# Reshaping a nanobody against a DnaK suppressor protein

The target is a DnaK suppressor protein from *Nonomuraea glycinis*, possibly just one domain of it.

Target sequence: MTEMSPSERATIHELLDADRKQTTARVAMLRSDLDEITSSSALTGADDEHDPEGSSTAFERAHAQSLLDQALNHLGELDEAVERLRDGSYGICVKCGNRIPVERLLILPAARTCVLCAPRRR

The site of interest is mostly helical and combines a stretch near the N-terminus with a patch near the C-terminus. The binder is a 116-residue nanobody, whose starting design has no reliably modelled position on the target.

Starting sequence: QVQLQESGGGLVQPGGSLRLSCAASGDISDILLKGWYRQSPGKQRELVATIRVDGIKGHVYSVKGRFTISRENAKNAWYLQMNSLKPEDTGVYYCHAFAFFQGPSWGQGTQVTVSS

Predicted structure:
């Protein structure tokens, strides 16, 4: 299949909506996790500058923040993919200009590159 | 290689139901996407329903609410429950799988005929 059919486009929009809902829930969970880390640190006084537990809390916070940043970035990518569906540019690799295989888009609907152009190439 | 075999097609009256089954065998460890396509007379093959490895499902609008894709991972099988069938659902139904290293695999097709 060299062109995306109307049924495939409609299904991809549904998948993007599902991924957005899932990612929104993950953002909410991560924000709650960060709030708990902040509240726990305030209650225990884990802000002592030479306390190894305070240093461990800093790593925990940074990890949770990194995951939250990734989830927020993914939400942005999902919104951009919906815009590409709307404006007709969806499914074209931004690096090489070739059509992205539909199976890749069904798995990763926000993808902007084909497999060969994907960032983690060896 | 992944090998796919469909079953469950046939002749049915409008408003009736059918359940299609797809059995997968061979090197199935890297399947990321399972689905069903159909080809009506004189038309291109079209996606009907899909289920990703993470369990998220998609259905084309014309079958949403009437058809349901499901899977049994322990049996390496997935299904299409088709209710409230209409004459326009007539066609050859193909199971479809996409594996990371192997790419797409297709069954041989099973005929579904909805006739008044």
């Amino acid at each position: 299949m060299t062109e995306m059919s109307p049924s495939e486009r409609a299904t991809i929009h549904e998948l993007l909506d599902a991924d957005r809902k899932q990612t929104t829930a993950r953002v909410a969970m991560l924000r709650s996790d960060l709030d708990e880390i902040t509240s726990s640190s305030a209650l225990t006084g884990a802000d002592d500058e030479h306390d190894p537990e305070g240093s461990s809390t800093a790593f925990e916070r940074a990890h949770a923040q990194s995951l939250l940043d990734q989830a927020l970035n993914h939400l942005g990518e999902l919104d951009e993919a919906v815009e590409r569906l709307r404006d007709g540019s969806y499914g074209i690799c931004v690096k090489c200009g070739n059509r992205i295989p539909v199976e890749r888009l069904l798995i990763l609907p926000a993808a902007r590159t084909c497999v060969l152009c994907a960032p983690r190439r060896r | 290689q992944v090998q796919l075999q469909e079953s469950g097609g046939g002749l049915v009256q409008p408003g009736g139901s059918l359940r299609l089954s797809c059995a997968a065998s061979g090197d199935i460890s890297d399947i990321l996407l399972k689905g069903w396509y159909r080809q009506s007379p004189g038309k291109q093959r079209e996606l009907v329903a899909t289920i990703r490895v993470d369990g998220i499902k998609g259905h084309v609008y014309s079958v949403k609410g009437r058809f349901t894709i499901s899977r049994e991972n322990a049996k390496n099988a997935w299904y299409l429950q088709m209710n409230s069938l209409k004459p326009e659902d007539t066609g050859v139904y193909y199971c479809h799988a996409f594996a990371f290293f192997q790419g797409p695999s297709w069954g041989q097709g099973t005929q579904v005929t909805v006739s008044s």

Every structure and binding outcome here comes from computational prediction, not measurement. A script picks the changes, and each variant is built on, and compared with, the running best. Changes always refer to the binder, and numbering is sequential along each chain rather than following an antibody scheme.

## p.His96Tyr + p.Phe98Tyr + p.Pro104Lys

Are these changes likely to strengthen binding? No, they are predicted to weaken it. They put two phenol rings and a positive charge into the binder's CDR3 loop. Neither design docks convincingly, so contacts cannot explain the decline.

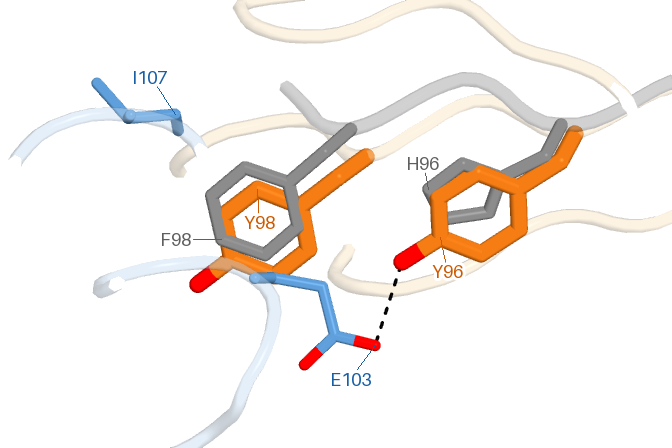
Close-up of p.Phe98Tyr and p.His96Tyr, with old side chains in gray, new ones in orange and target Glu103 and Ile107 in blue. Each close-up shows one of several predicted models, with close polar atoms joined by dashes; only those that persist from model to model count as bonds in the text.

## p.Thr50Asp + p.Arg52Lys + p.Phe98Leu

Would this trio help or hurt the interaction? Hurt, according to the prediction. CDR2 gains an acid and swaps one base for another, while CDR3 loses an aromatic ring. Again, there is no dependable pose to interpret.

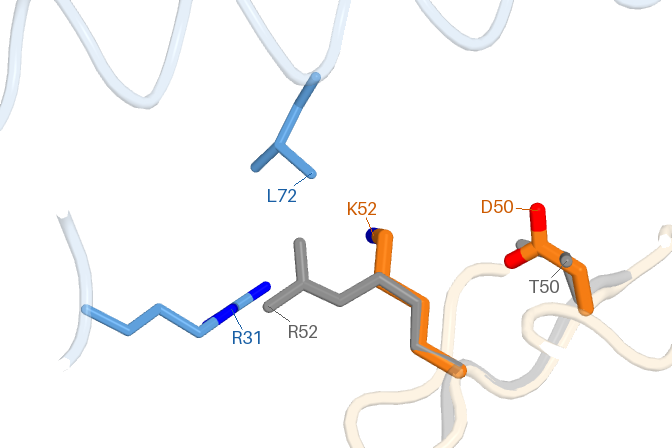
p.Arg52Lys and p.Thr50Asp with target Arg31 and Leu72, the old binder laid onto the new pose.

## p.Lys57Asn + p.Gly58Val + p.Phe98Leu

Is this variant expected to keep, gain or lose binding? It is expected to lose some. The same CDR3 leucine now accompanies a CDR2 with one less positive charge and a branched residue replacing flexible glycine. Its placement remains too uncertain to say why, and the starting design stays the running best.

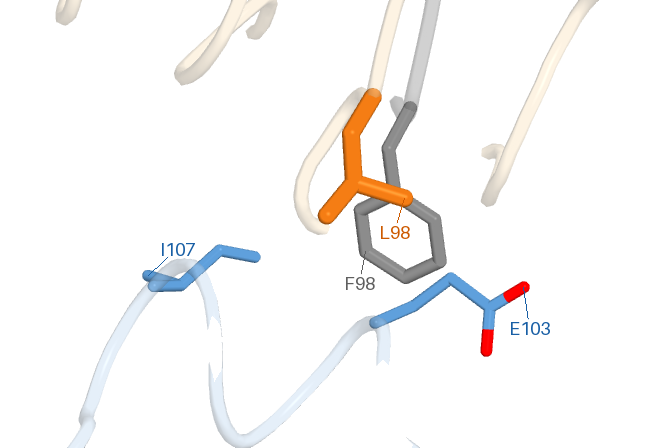
p.Phe98Leu with target Glu103 and Ile107.

## p.Leu32Gln + p.Val53Ser + p.Phe98Tyr + p.Pro104Lys

Does this set hurt or help binding? It is predicted to help, and all four changes carry forward into the running best.

A credible pose now appears. In the binder's CDR3, Tyr98 rests against target Glu103 and Ile107, and Lys104 forms a salt bridge with that same glutamate. Binder Gln32 in CDR1 also meets target Ile107, while Ser53 in CDR2 has no lasting contact.

A ring on a greasy side chain and a base beside an acid both make chemical sense. Yet the same two CDR3 changes fared poorly alongside p.His96Tyr, so their surroundings seem to matter, and no single change can take the credit.

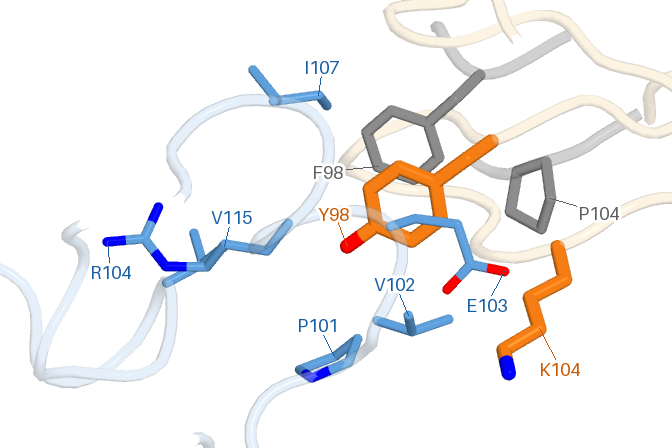
p.Phe98Tyr and p.Pro104Lys with target Glu103, Arg104 and Ile107.

## p.Arg52Ser + p.Gly58Thr + p.Tyr98Gly + p.Phe100Trp

Should we expect a boost from these four? No, expect a steep decline, with no reliable pose left.

In the running best, binder Arg52 hydrogen-bonds to the backbone of target Ile107, Gly58 grazes target Thr11, and Phe100 leans on target Val115. Glycine at binder position 98 removes the ring covering target Glu103 and Ile107. That is a plausible cause, although the other changes may contribute.

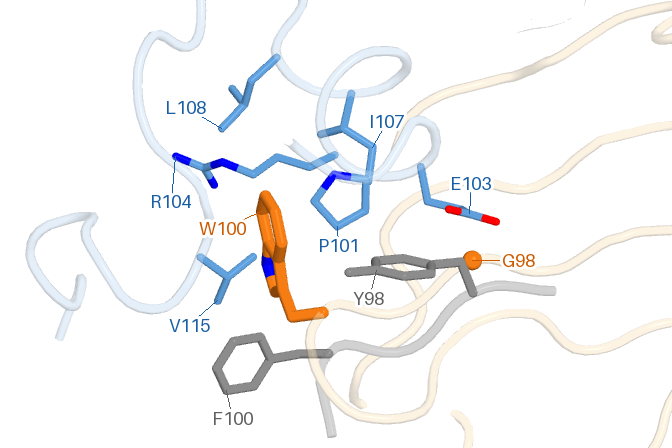
p.Phe100Trp and p.Tyr98Gly with target Glu103, Ile107 and Val115.

## p.Tyr98Lys

How does p.Tyr98Lys compare with the running best in affinity? It is predicted to fall far short, and the binder no longer settles on the target.

This change stands alone, so the loss belongs to position 98. Lysine might seem a good partner for target Glu103, but it probably cannot replace the broad, flat surface that tyrosine offers to both that residue and target Ile107.

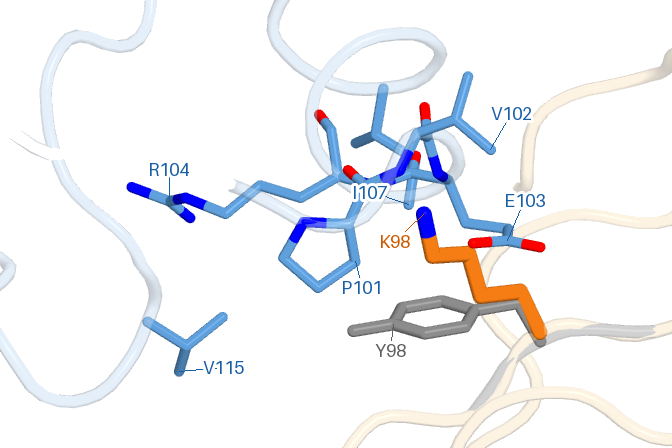
p.Tyr98Lys with target Glu103, Arg104 and Ile107, the variant laid onto the earlier pose.

## p.Gln32Tyr + p.Arg52Leu + p.Lys57Trp + p.Gly58Gln

Is this combination likely to strengthen binding? No, it probably weakens it greatly, and the pose becomes unreliable.

Binder Gln32 and Arg52 both contact target Ile107 beforehand, while Lys57 and Gly58 brush target Leu15 and Thr11 respectively. Three positions grow bulkier, and leucine cannot make the arginine's hydrogen bond. Crowding is possible, but the effects cannot be separated.

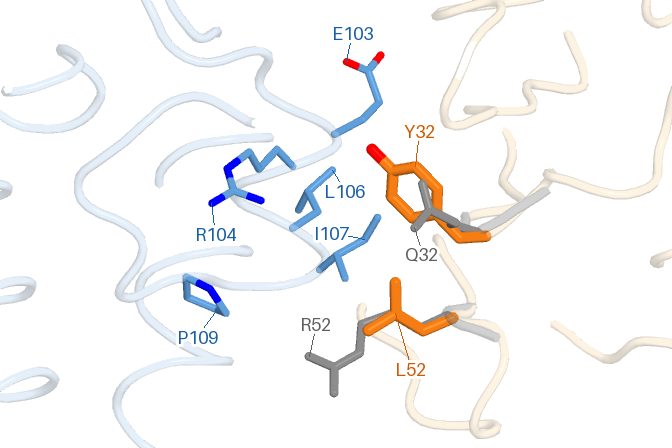
p.Gln32Tyr and p.Arg52Leu with target Leu106, Ile107 and Pro109, the variant laid onto the earlier pose.

## p.Leu33Trp + p.Tyr98Arg + p.Phe100Tyr

Would these changes help or hurt? Hurt, and badly, in a prediction that yields no convincing pose.

Binder Leu33 in CDR1 nestles against target Glu103, Leu106 and Ile107, where tryptophan may be too large. Arginine at binder position 98 echoes the earlier lysine, and the residue facing target Val115 gains a hydroxyl. Losing the ring at 98 could be enough by itself.

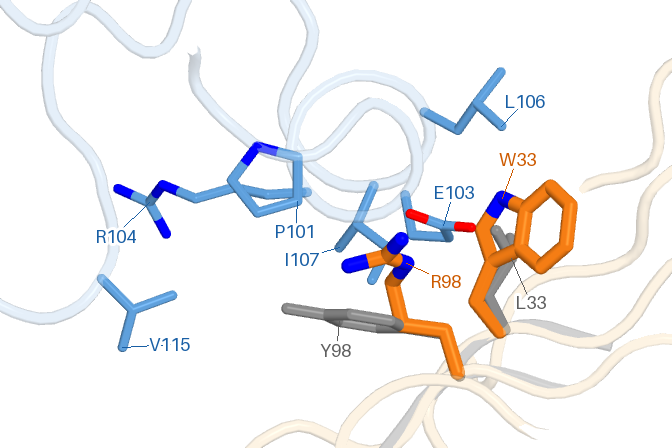
p.Tyr98Arg and p.Leu33Trp with target Glu103, Leu106 and Ile107, the variant laid onto the earlier pose.

## p.Phe100Asp

Is p.Phe100Asp expected to keep, gain or lose binding? It is likely to gain, and it becomes the running best.

The binder's phenylalanine only lay against target Val115. Aspartate keeps that contact and adds a salt bridge to target Arg104. Its CDR3 neighbors engage further too: Tyr98 now also reaches target Pro101 and Arg104, and binder Phe101 meets target Val115. This single change suggests that pairing with the arginine seats the loop better than a hydrophobic ring does.

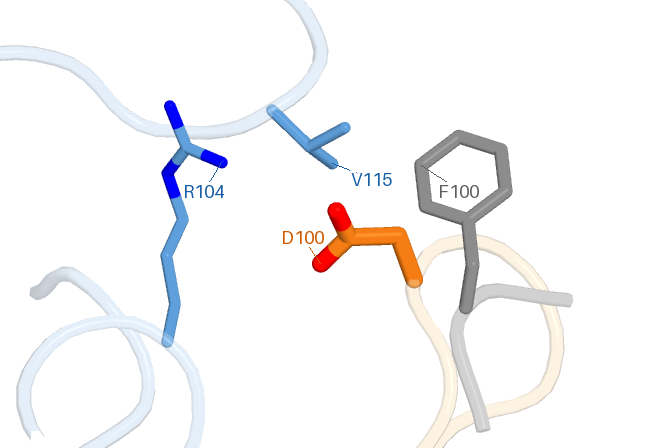
p.Phe100Asp with target Arg104 and Val115.

## p.Tyr98Trp + p.Phe101Asp + p.Lys104Pro

Does this trio hurt or help binding? The prediction says it hurts.

Binder Trp98 reaches target Val115 but lets go of target Pro101. Binder Asp101 loses the phenylalanine's hold on target Val115, and Pro104 only skims target Glu103, with no charge to pair with it. The bridge from binder Asp100 to target Arg104 disappears as well. Losing both charge pairs probably outweighs the larger ring's reach.

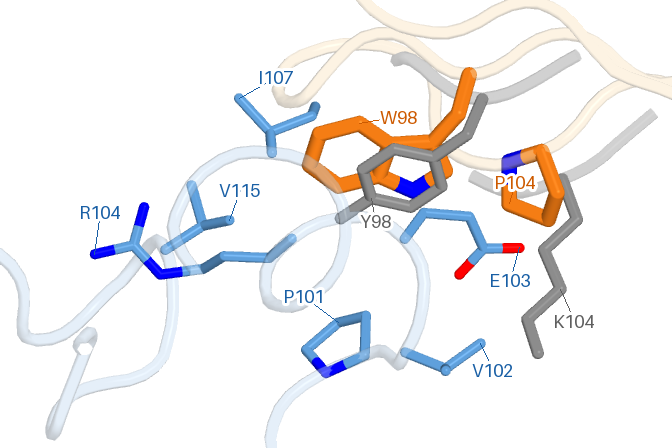
p.Tyr98Trp and p.Lys104Pro with target Pro101, Glu103, Arg104 and Val115.

## p.Leu33Arg + p.Tyr98Trp + p.Asp100Ser + p.Phe101Pro

Should we expect these to boost binding? No, a large drop is predicted, with no trustworthy pose.

Binder position 33 brings a charge to target Leu106 and Ile107, serine cannot form the salt bridge to target Arg104, and proline removes the ring beside target Val115. With Tyr98 also replaced, too many binder contacts change to single out one.

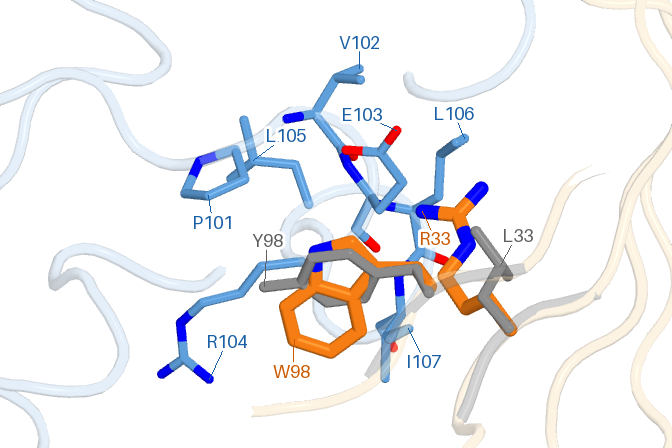
p.Tyr98Trp and p.Leu33Arg with target Glu103, Leu106 and Ile107, the variant laid onto the earlier pose.

## p.Arg52Ile + p.Gly58Lys + p.Tyr98Trp

How does this variant compare with the running best? Its predicted affinity falls short.

Some packing grows: binder Lys58 lies against target Thr11 and Leu15, and Trp98 adds target Val115 to the tyrosine's partners. However, binder Ile52 lacks the hydrogen bond to target Ile107, and Gln32 slips off that residue. Binder Asp100 again loses its bridge to target Arg104, which the extra packing apparently cannot repay.

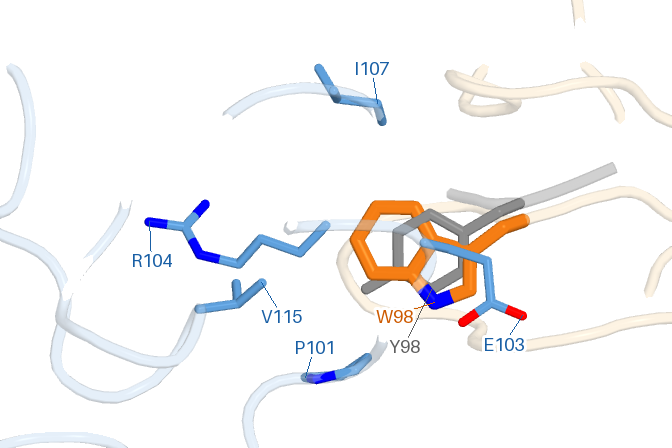
p.Tyr98Trp with target Pro101, Arg104, Ile107 and Val115.

## p.His59Tyr + p.His96Phe + p.Tyr98Arg

Is this set likely to strengthen binding? No, it probably weakens it sharply, leaving the binder's position uncertain.

Binder His59 in CDR2 only brushes target Thr11 and Glu14, but His96 hydrogen-bonds to target Glu103, which a phenylalanine side chain cannot do. Since a base again replaces binder Tyr98, the histidine's own importance remains unresolved.

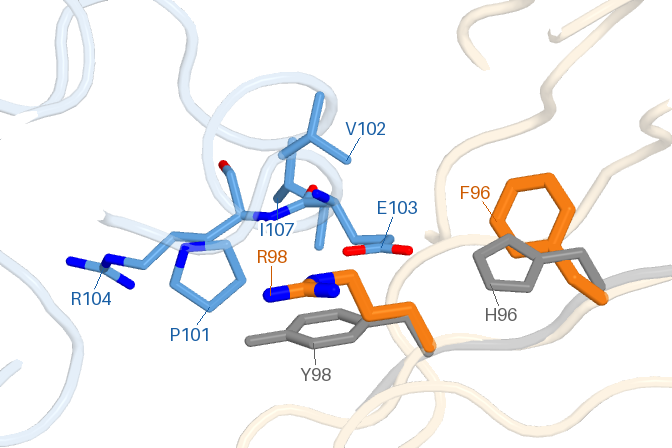
p.Tyr98Arg and p.His96Phe with target Glu103, Arg104 and Ile107, the variant laid onto the earlier pose.

## p.Tyr98Phe + p.Asp100Gln + p.Phe101Asp + p.Lys104Pro

Would these CDR3 changes help or hurt? They are predicted to hurt a great deal, though a pose survives.

Binder Phe98 retains only target Glu103 and Ile107. Neutral Gln100 stays on target Val115 without bridging to target Arg104, while binder Asp101 has no stable partner. Target Glu103 loses both its salt bridge from binder position 104 and its hydrogen bond from His96.

Binder Arg52 does gain a bridge to target Asp19, but binder Asp54 comes close to that same acid, where it should be repelled. The dismantled polar contacts of CDR3 are the likeliest explanation.

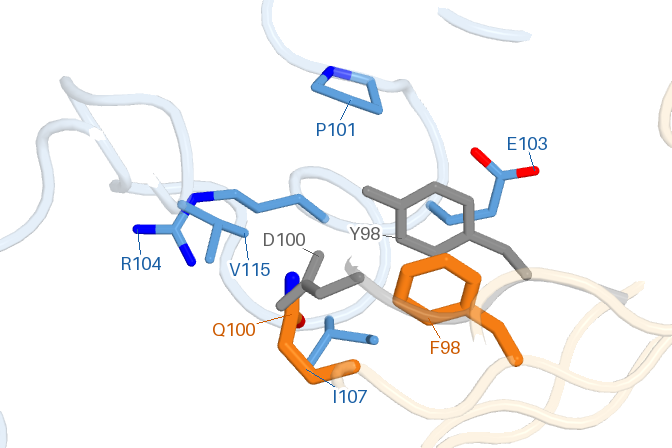
p.Tyr98Phe and p.Asp100Gln with target Glu103, Arg104, Ile107 and Val115.

## p.Gln32Asn + p.Lys34Met + p.Lys57Thr + p.Tyr98Phe

Is this variant expected to keep, gain or lose binding? It is likely to lose some.

Binder Asn32 still meets target Ile107, position 34 has no regular partner either way, and Thr57 gives up a faint touch on target Leu15. Binder Phe98 keeps all the tyrosine's packing partners, yet the bridge from Asp100 to target Arg104 vanishes. That also happened in both docked variants with Trp98, hinting that tyrosine helps align the pair, though other changes were always present.

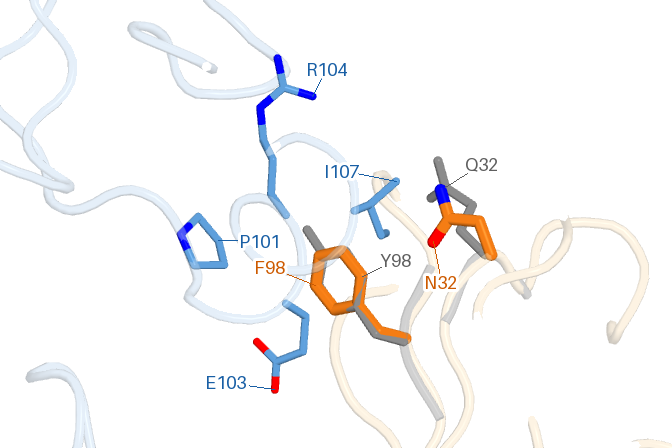
p.Tyr98Phe and p.Gln32Asn with target Pro101, Arg104 and Ile107.

## p.Asp30Thr + p.Arg52Thr + p.Gly58Ala

Does this trio hurt or help binding? It is predicted to help, and all three changes join the running best.

Binder Ala58 settles its methyl group against target Leu15, whereas glycine merely grazed target Thr11. Binder Thr52 gives up the arginine's hydrogen bond and only skims target Leu106 and Ile107, and Gln32 leaves target Ile107. Binder position 30 in CDR1 has no stable contact before or after.

The contacts only partly explain the gain. Alanine may supply a useful hydrophobic touch while the CDR3 salt bridges stay intact, and Arg52 appears dispensable in this setting.

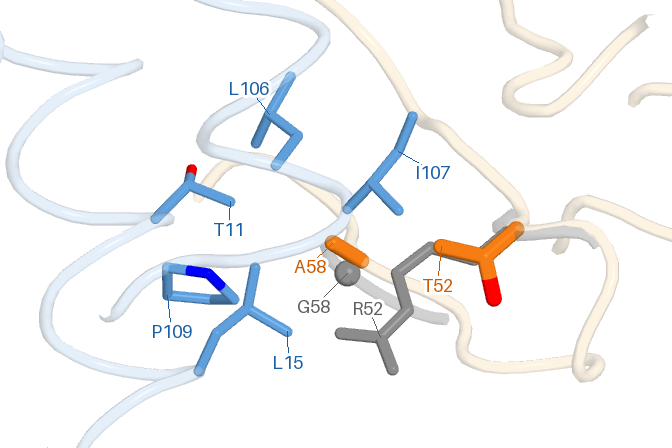
p.Arg52Thr and p.Gly58Ala with target Thr11, Leu15, Leu106 and Ile107.

## p.Lys57Glu

Should we expect p.Lys57Glu to boost binding? No, expect essentially no change, so the running best keeps its lysine.

Either side chain in this CDR2 position just brushes target Leu15. Tolerating a charge reversal suggests that it sits at the rim of the interface with no charged partner.

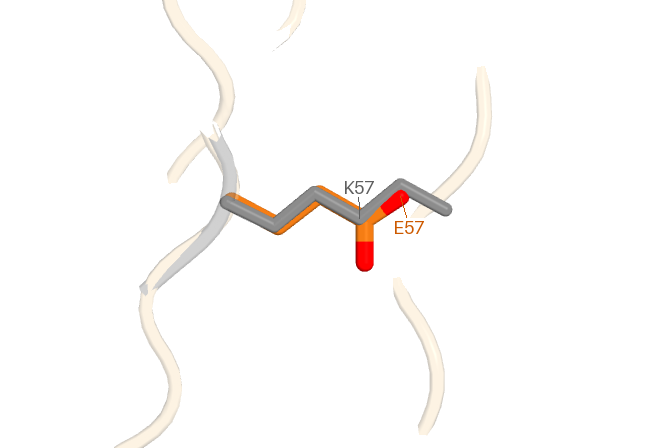
p.Lys57Glu, with no target residue close enough to be drawn.

## The resulting design

The best design overall carries p.Asp30Thr + p.Leu32Gln + p.Arg52Thr + p.Val53Ser + p.Gly58Ala + p.Phe98Tyr + p.Phe100Asp + p.Pro104Lys. It is predicted to bind far better than the start, with moderate confidence in the modelled interface.

Final sequence: QVQLQESGGGLVQPGGSLRLSCAASGDISTIQLKGWYRQSPGKQRELVATITSDGIKAHVYSVKGRFTISRENAKNAWYLQMNSLKPEDTGVYYCHAYADFQGKSWGQGTQVTVSS

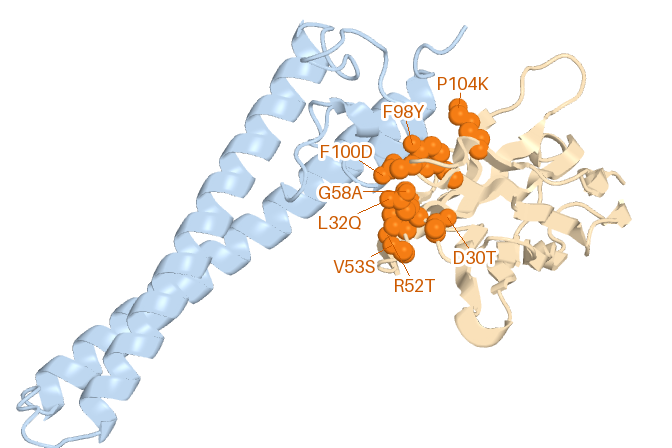
The whole final complex, with the target in pale blue, the binder in pale orange and side chains that differ from the start as orange spheres.

## What this target wants from a binder

The predictions favor a CDR3 that answers the target's neighboring opposite charges. Binder Lys104 and His96 give target Glu103 a salt bridge and a hydrogen bond, while Asp100 pairs with target Arg104. Binder Tyr98 spreads across both of those target residues, along with target Pro101 and Ile107. The acid at 100 and the ring at 98 have the firmest support, because each was tested by a single change.

Around this core, the models favor hydrophobic side chains: binder Leu33 against target Leu106 and Ile107, Phe101 against target Val115, and a small Ala58 against target Leu15. The unchanged framework meets the target's N-terminal helix, with binder Tyr37 hydrogen-bonding to target Glu8, Leu47 resting on it, and Lys64 bridging to target Glu14.

The predictions argue against a base at binder position 98, and no replacement for its tyrosine appears in an improved variant. They also discourage bulky or charged substitutes for Leu33, though these were tried only in combination. Above all, they disfavor giving up the CDR3 salt bridges, even in exchange for more packing.